Q: The target is a DUF7661 domain-containing protein from Gammaproteobacteria: MNEKFIKFDVFGKSLSIKRQDRQSDQPQWLLFRDSGTGLRSRIHEVIIPPELKETELAGYLDDIFHENATAKHSQVLKLT
The starting nanobody, numbered sequentially along its chain, is: EVQLLESGGGLVQPGGSLRLSCAASGFTFSKYFMSWVRQAPGKGPEWVSGISGRKGRTYYARSVKGRFTISRDNSKNTLYLQMNSLRAEDTAVYYCARGFFFKDSGSLEFLRPYRGQGTLVTVSS

Folding the sequences together gives this model.
Amino acid sequence: MNEKFIKFDVFGKSLSIKRQDRQSDQPQWLLFRDSGTGLRSRIHEVIIPPELKETELAGYLDDIFHENATAKHSQVLKLT
Amino acid sequence: EVQLLESGGGLVQPGGSLRLSCAASGFTFSKYFMSWVRQAPGKGPEWVSGISGRKGRTYYARSVKGRFTISRDNSKNTLYLQMNSLRAEDTAVYYCARGFFFKDSGSLEFLRPYRGQGTLVTVSS
């Protein structure tokens, strides 16, 4: 019941990541686009290496999406 | 027009080495995260490795970490994959991709202009 999403501001866009390792032999990170209404949609085309630690996720998102950086939105921020 | 051209594939014995190259054109290469993705016969695509554009940080799938090395030369618009200690399970078509890993060429059809046609690596004794 307690599904935890880790939220990020990715150069002005709200994305969320959830760990999935309770139902599989191969743990993985699942990436979602957040909406303004609380709904999330899965982003299937992005693979997050399963060996990344939670503390490394913001840096990874920064690396793969950096072409979207602007002066106003210059970094990826982990939200609570 | 974005173009990516892979080369360097071939037939190699287990334990051998190959170096793959990807020549990029049509975009500012140094700005983009670049990836290697492979697809073995009858299997879905598998992300192998990635490298950031500006900081050069490298990322590896567990199955290749310690054996493969990704690198880039931004002055030559070229991405590399050094593959050492090759195994039979490394046999696949290897694709260079701009940006993040695509999961399935069918479901990623709209992203197809951002990957090359692939180079075949066969590891067999």

A: All structures and outcomes here are computed predictions, not laboratory measurements.

Q: In the binder, Phe33 rests on target Asp63 and Ile64, Phe110 has no stable partner, and Leu111 meets target Glu45. Should we expect p.Phe33Tyr + p.Phe110Ser + p.Leu111Ile to improve binding?

A: No, expect no meaningful change. The binder shifts, with Tyr33 keeping the same partners and Ile111 losing contact. The start remains the parent, the design each step builds on until one improves on it.

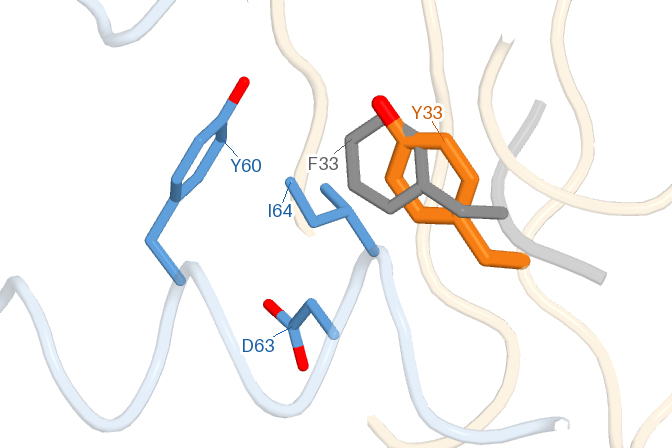
Binder p.Phe33Tyr, old side chain gray and new orange, beside target Tyr60, Asp63 and Ile64 in blue. The close-ups each come from a single predicted structure, whose polar contacts are dashed; a bond that most other predictions lack is treated as absent in the text.

Q: Binder Ser52, Arg57 and Tyr59 meet target Asp63 through packing, a salt bridge and a hydrogen bond, respectively. Is p.Ser52Thr + p.Arg57Asn + p.Tyr59Phe a poorer binder than the parent?

A: Yes, it is predicted to be poorer. No reliable pose emerges, but removing a charge and a hydroxyl beside that aspartate is a plausible cause.

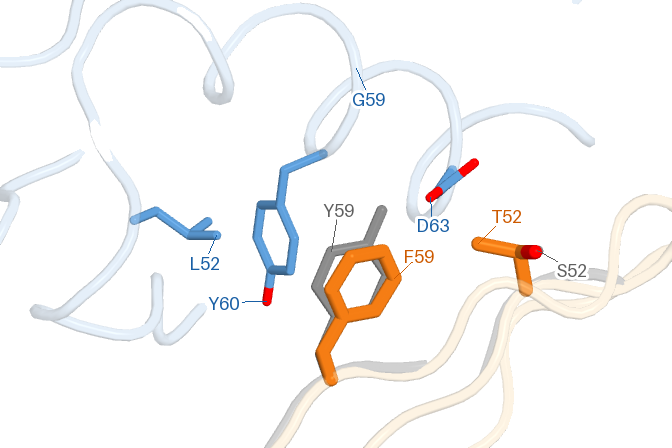
Binder p.Tyr59Phe + p.Ser52Thr, overlaid on the parent's pose, near target Tyr60 and Asp63.

Q: Binder Arg54 grazes target His66, and Lys55 makes no lasting contact. What does p.Arg54His + p.Lys55Arg do to the complex?

A: It is predicted to strengthen it, and this becomes the parent. His54 lies against target Asp63 and His66, while Arg55 forms a salt bridge with Asp63. Either the compact ring or arginine's broader charged group could explain the gain.

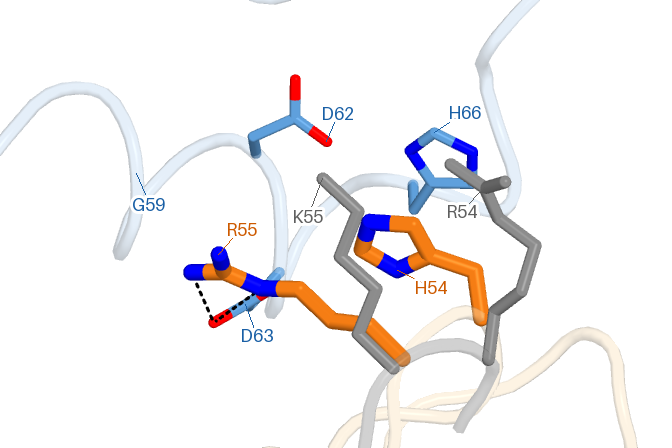
Binder p.Arg54His + p.Lys55Arg near target Asp63 and His66.

Q: Binder Tyr59 touches target Tyr60 and hydrogen-bonds to Asp63; binder Phe102 meets target Glu45. Would p.Tyr59Asn + p.Phe102Leu hurt the grip?

A: Yes, predicted binding weakens greatly. Losing two aromatic surfaces may be responsible, though the pose is too uncertain to tell.

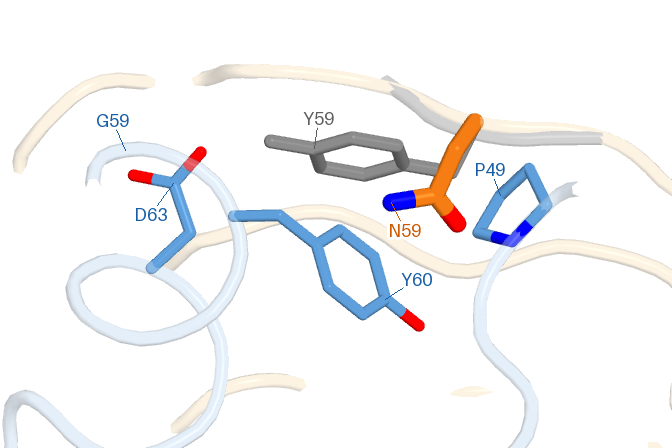
Binder p.Tyr59Asn, overlaid on the parent's pose, near target Tyr60 and Asp63.

Q: Binder His54 contacts target Asp63 and His66, while Arg57 now only brushes that aspartate. Is p.His54Asn + p.Arg57Tyr predicted to strengthen or weaken binding?

A: It is predicted to weaken it. Asparagine may not replace the histidine's packing, but there is no dependable pose to check.

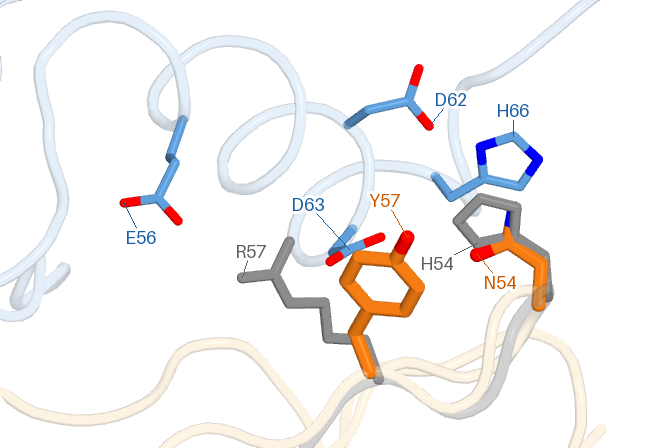
Binder p.His54Asn + p.Arg57Tyr near target Asp63 and His66.

Q: Binder Tyr32 meets target Glu67, Phe33 meets target Asp63 and Ile64, and Phe102 meets target Glu45. Should we expect p.Tyr32Ala + p.Phe33Trp + p.Phe102Asn to help?

A: Yes, improvement is expected, and all three changes carry forward. Trp33 also reaches target Tyr60, while Asn102 loses contact. Ala32 only skims target Glu67, which gains a salt bridge to binder Arg98. That bridge and the larger ring may outweigh the lost packing.

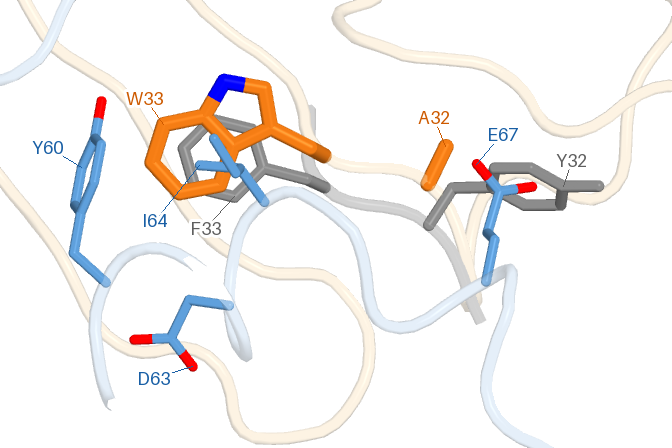
Binder p.Phe33Trp + p.Tyr32Ala near target Tyr60, Ile64 and Glu67.

Q: Binder Ser52 sits against target Asp63, Phe101 grazes target Glu67, and Gly106 has no regular partner. Is p.Ser52Thr + p.Phe101Glu + p.Gly106Ala a poorer binder?

A: Yes, far poorer in the prediction. Thr52 keeps its contact and Ala106 stays free. Glu101 brushes target Glu45, so repulsion between like charges may contribute.

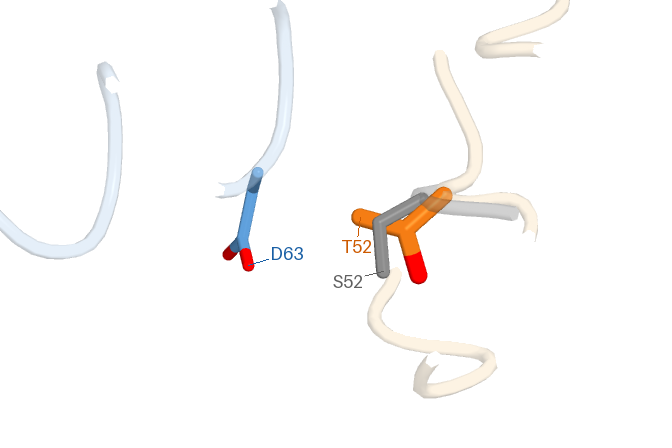
Binder p.Ser52Thr beside target Asp63.

Q: Binder Trp33 covers target Tyr60, Asp63 and Ile64, His54 meets target Asp63 and His66, and Phe110 now meets target Ile43 and Phe65. Would p.Trp33Phe + p.His54Tyr + p.Phe110Leu hurt the grip?

A: Yes, modelled binding falls sharply. Phe33 loses target Tyr60, Tyr54 loses target Asp63, and Leu110 disengages. These packing losses probably add up.

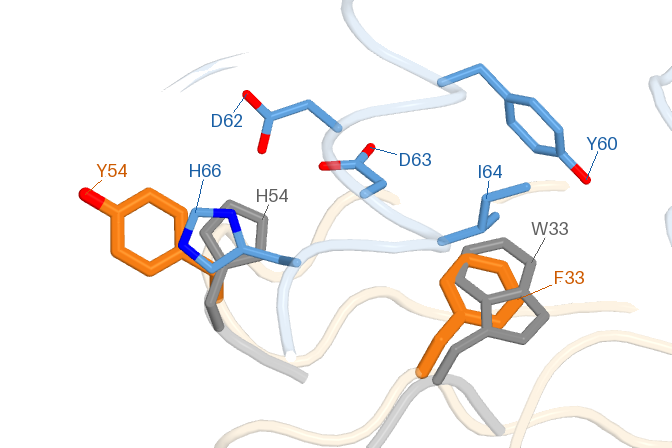
Binder p.Trp33Phe + p.His54Tyr near target Tyr60, Asp63 and His66.

Q: Binder Trp33 has those same partners, Phe100 skims target Ile64, Phe65, Glu67 and Asn68, and Asn102 is unengaged. Is p.Trp33Tyr + p.Phe100Pro + p.Asn102Phe predicted to strengthen or weaken binding?

A: It is predicted to strengthen it greatly, making this the parent. Tyr33 keeps only target Ile64, but Pro100 nestles against target Val46, Ile64 and Phe65. Phe102 lies along target Glu45, Val46 and Ile47, with a backbone-to-backbone hydrogen bond to Glu45. Unchanged binder Phe101 gains target Glu45, Val46 and Phe65. Proline restricts the backbone and may shape this loop, CDR3, to fit the largely hydrophobic patch, though no change is tested alone.

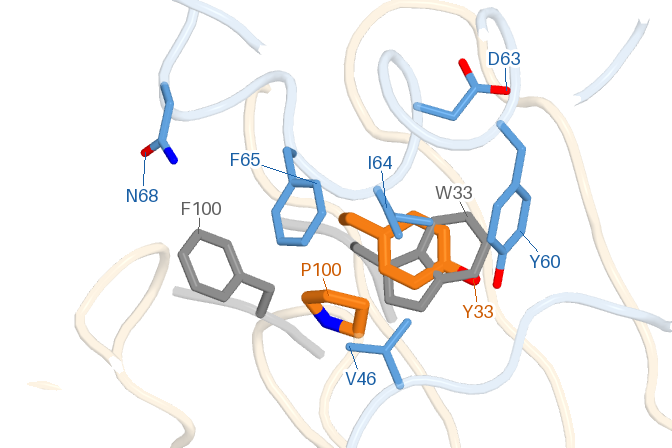
Binder p.Phe100Pro + p.Trp33Tyr near target Val46, Ile64 and Phe65.

Q: Binder Arg57 and Leu108 graze target Asp63 and Ile43, respectively, and Leu111 rests on target Glu67. Should we expect improvement from p.Arg57His + p.Leu108Trp + p.Leu111Met?

A: No, expect no meaningful change, so the parent stays. His57 hydrogen-bonds to target Asp63, while Trp108 and Met111 make only glancing contacts. Gains and losses may cancel.

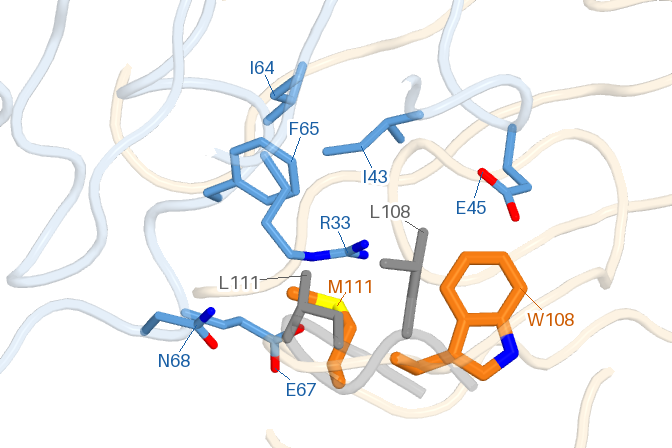
Binder p.Leu108Trp + p.Leu111Met near target Ile43, Glu45 and Glu67.

Q: Binder His54 meets target Asp63 and His66, Arg57 brushes that aspartate, and Phe110 now lies among target Lys13, Leu15, Arg33 and Phe65. Is p.His54Tyr + p.Arg57Lys + p.Phe110Leu a poorer binder?

A: Yes, it is predicted to be much poorer. Lys57 stays peripheral, while Tyr54 and Leu110 lose their partners. Tyrosine may be too bulky for its site, and leucine too short.

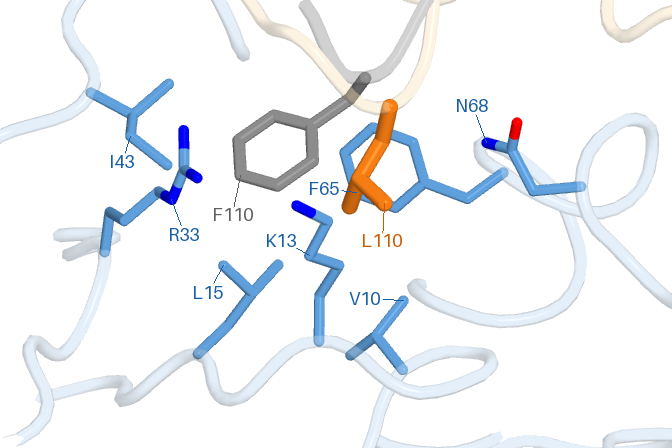
Binder p.Phe110Leu near target Lys13, Leu15, Arg33 and Phe65.

Q: Binder Tyr33 touches target Ile64, Lys103 touches target His44 and Glu45, and Phe110 occupies that same site. What does p.Tyr33Asn + p.Lys103Ser + p.Phe110Tyr do to the complex?

A: It greatly weakens the modelled complex, and the binder shifts. Asn33 hydrogen-bonds to target Ile64's backbone, Ser103 only skims target His44, and Tyr110 moves to target Glu45. Its former site may not accommodate a hydroxyl.

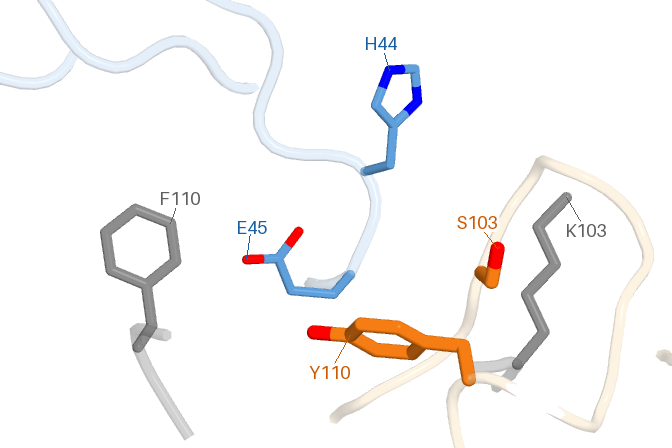
Binder p.Phe110Tyr + p.Lys103Ser near target His44 and Glu45, with the parent overlaid on the new pose.

Q: Binder Ser52 rests on target Asp63, which Arg57 grazes. Would p.Ser52Arg + p.Arg57Tyr hurt the grip?

A: Yes, expect a large loss. Tyr57 remains marginal. Arg52 gains a salt bridge to target Asp63, but binder Arg55 loses its own, and His54 leaves target His66. A long side chain may crowd an already well-served aspartate.

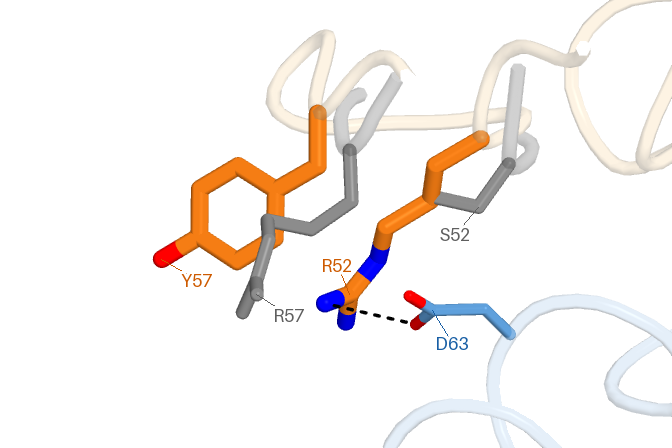
Binder p.Ser52Arg + p.Arg57Tyr beside target Asp63.

Q: Binder Arg55 and Tyr59 bond to target Asp63, and Phe110 occupies its site beside target Phe65. Is p.Arg55Leu + p.Tyr59His + p.Phe110Val predicted to strengthen or weaken binding?

A: It is predicted to weaken it greatly. The binder repositions, Leu55 loses the salt bridge, His59 packs without the hydrogen bond, and Val110 detaches. Binder Arg57 bridges to target Asp63 instead, apparently without compensating.

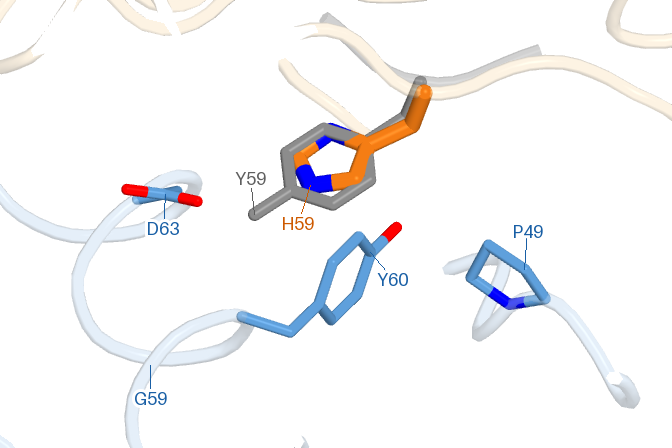
Binder p.Tyr59His near target Tyr60 and Asp63.

Q: Binder Tyr59 meets target Tyr60 and Asp63, Pro100 meets target Val46, Ile64 and Phe65, and Lys103 meets target His44 and Glu45. Should we expect p.Tyr59His + p.Pro100Glu + p.Lys103Gly to help?

A: No, expect a steep decline. His59 loses target Asp63 and Glu100 loses target Val46, although Gly103 makes a backbone hydrogen bond with target Glu45. A looser loop placing charge against hydrophobic residues probably fits poorly.

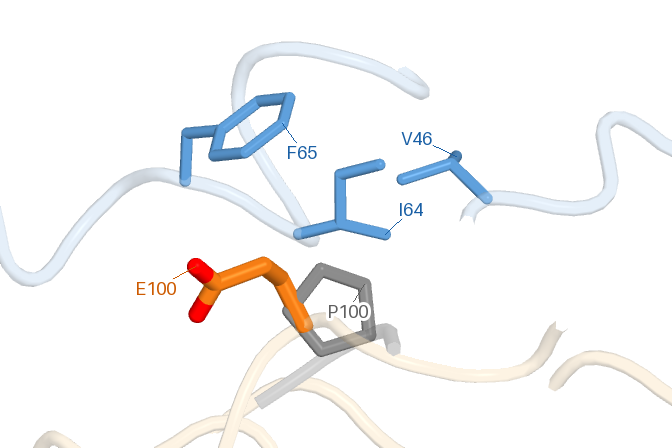
Binder p.Pro100Glu near target Val46, Ile64 and Phe65.

Q: Binder Tyr33 rests on target Ile64, and Leu108 skims target Ile43. Is p.Tyr33Phe + p.Leu108Trp a poorer binder?

A: Yes, it is predicted to be poorer. Phe33 adds target Asp63, Trp108 finds no stable partner, and binder Pro100 and Phe101 lose target Phe65. Since an earlier step tolerates Trp108, the missing hydroxyl is the likelier cause.

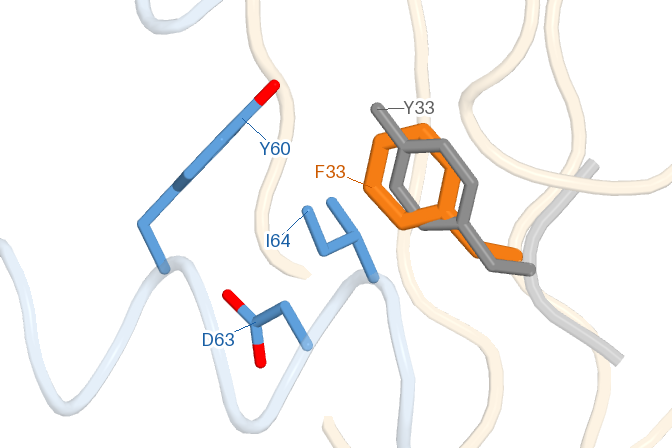
Binder p.Tyr33Phe near target Tyr60, Asp63 and Ile64.

Q: Binder Tyr33 touches target Ile64, Arg98 pairs with target Glu67, and Lys103 touches target His44 and Glu45. What does p.Tyr33Met + p.Arg98Lys + p.Lys103His do to the complex?

A: Its computed strength drops sharply. All three replacements keep those partners, so their contacts do not explain it. Binder Pro100 loses target Val46 and Phe65, suggesting an indirect effect.

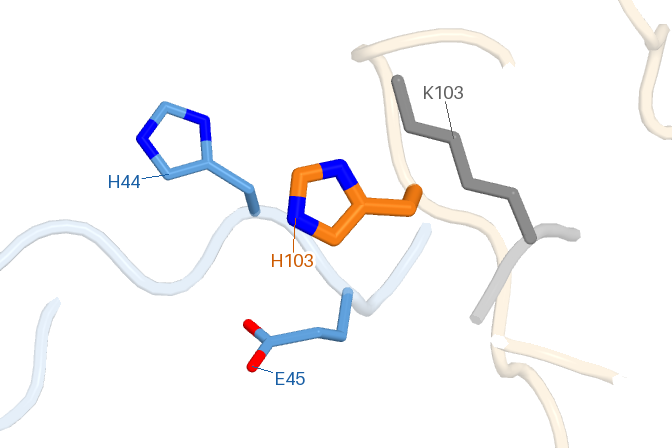
Binder p.Lys103His near target His44 and Glu45, with the parent overlaid on the new pose.

Q: Binder Tyr33 and Lys103 have those same contacts, and Phe102 lines target Glu45, Val46 and Ile47. Would p.Tyr33Ala + p.Phe102Gly + p.Lys103Arg hurt the grip?

A: Yes, predicted binding weakens. Ala33 keeps target Ile64, Gly102 only brushes its partners, and Arg103 moves to target Ile47. A new backbone hydrogen bond between binder Phe101 and that isoleucine may partly offset the missing rings.

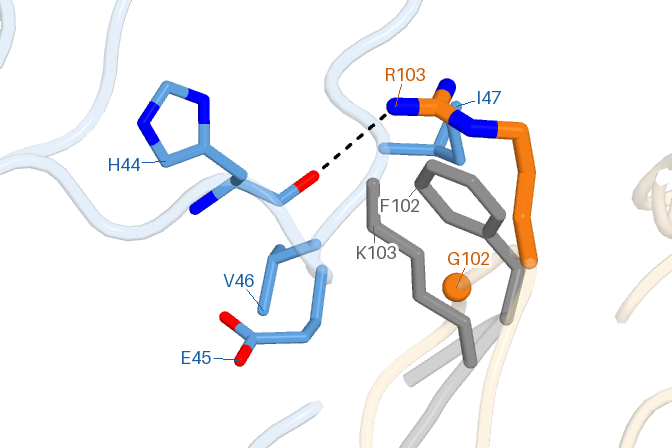
Binder p.Phe102Gly + p.Lys103Arg near target Glu45, Val46 and Ile47.

Q: Binder Lys31 grazes target Glu67, Tyr33 meets target Ile64, and His54 meets target Asp63 and His66. Is p.Lys31Ser + p.Tyr33Phe + p.His54Tyr predicted to strengthen or weaken binding?

A: It is predicted to weaken it greatly. Ser31 stays marginal, while Phe33 gains target Asp63 and Tyr54 loses it. Binder Pro100 and Phe101 again leave target Phe65, suggesting that Tyr33 helps seat this loop.

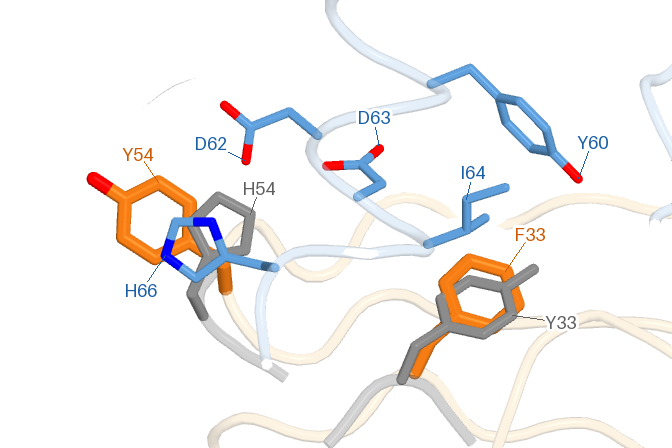
Binder p.Tyr33Phe + p.His54Tyr near target Asp63, Ile64 and His66.

Q: Which design comes out best overall?

A: The parent from the ninth step, predicted to bind far better than the start. Its net changes are p.Tyr32Ala + p.Phe33Tyr + p.Arg54His + p.Lys55Arg + p.Phe100Pro.

Its sequence is: EVQLLESGGGLVQPGGSLRLSCAASGFTFSKAYMSWVRQAPGKGPEWVSGISGHRGRTYYARSVKGRFTISRDNSKNTLYLQMNSLRAEDTAVYYCARGPFFKDSGSLEFLRPYRGQGTLVTVSS

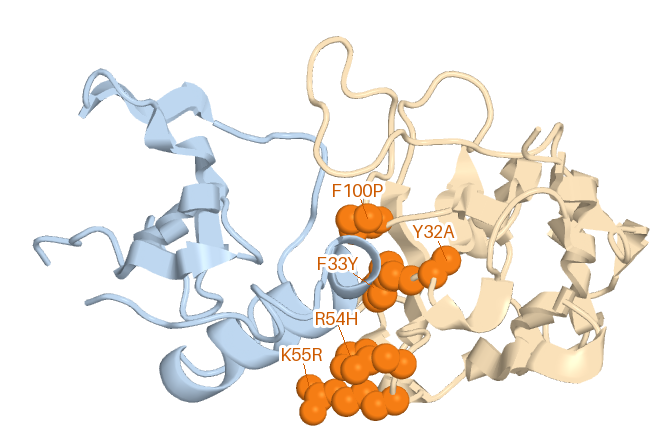
The whole complex, target pale blue and binder pale orange, with side chains differing from the start as orange spheres.

Q: What does this target want from a binder?

A: The predictions favor surrounding target Asp63 with a small Ser52, a compact His54 ring, a positive Arg55 and a hydrogen-bonding Tyr59. Binder Arg98 adds a salt bridge to target Glu67, as do framework Arg62 and Lys65 to target Glu51.

They also favor nonpolar packing over target Val46, Ile47, Ile64 and Phe65, supplied by a rigid Pro100 and aromatic Phe101 and Phe102, with Tyr33 alongside. In that arrangement, binder position 110 prefers phenylalanine, while 57, 108 and 111 appear more tolerant.

Because changes come in groups, these individual preferences are inferences. The predictions argue against arginine at binder position 52, tyrosine at 54, glutamate at 100 or 101, and replacing Tyr59 or a well-seated Phe110.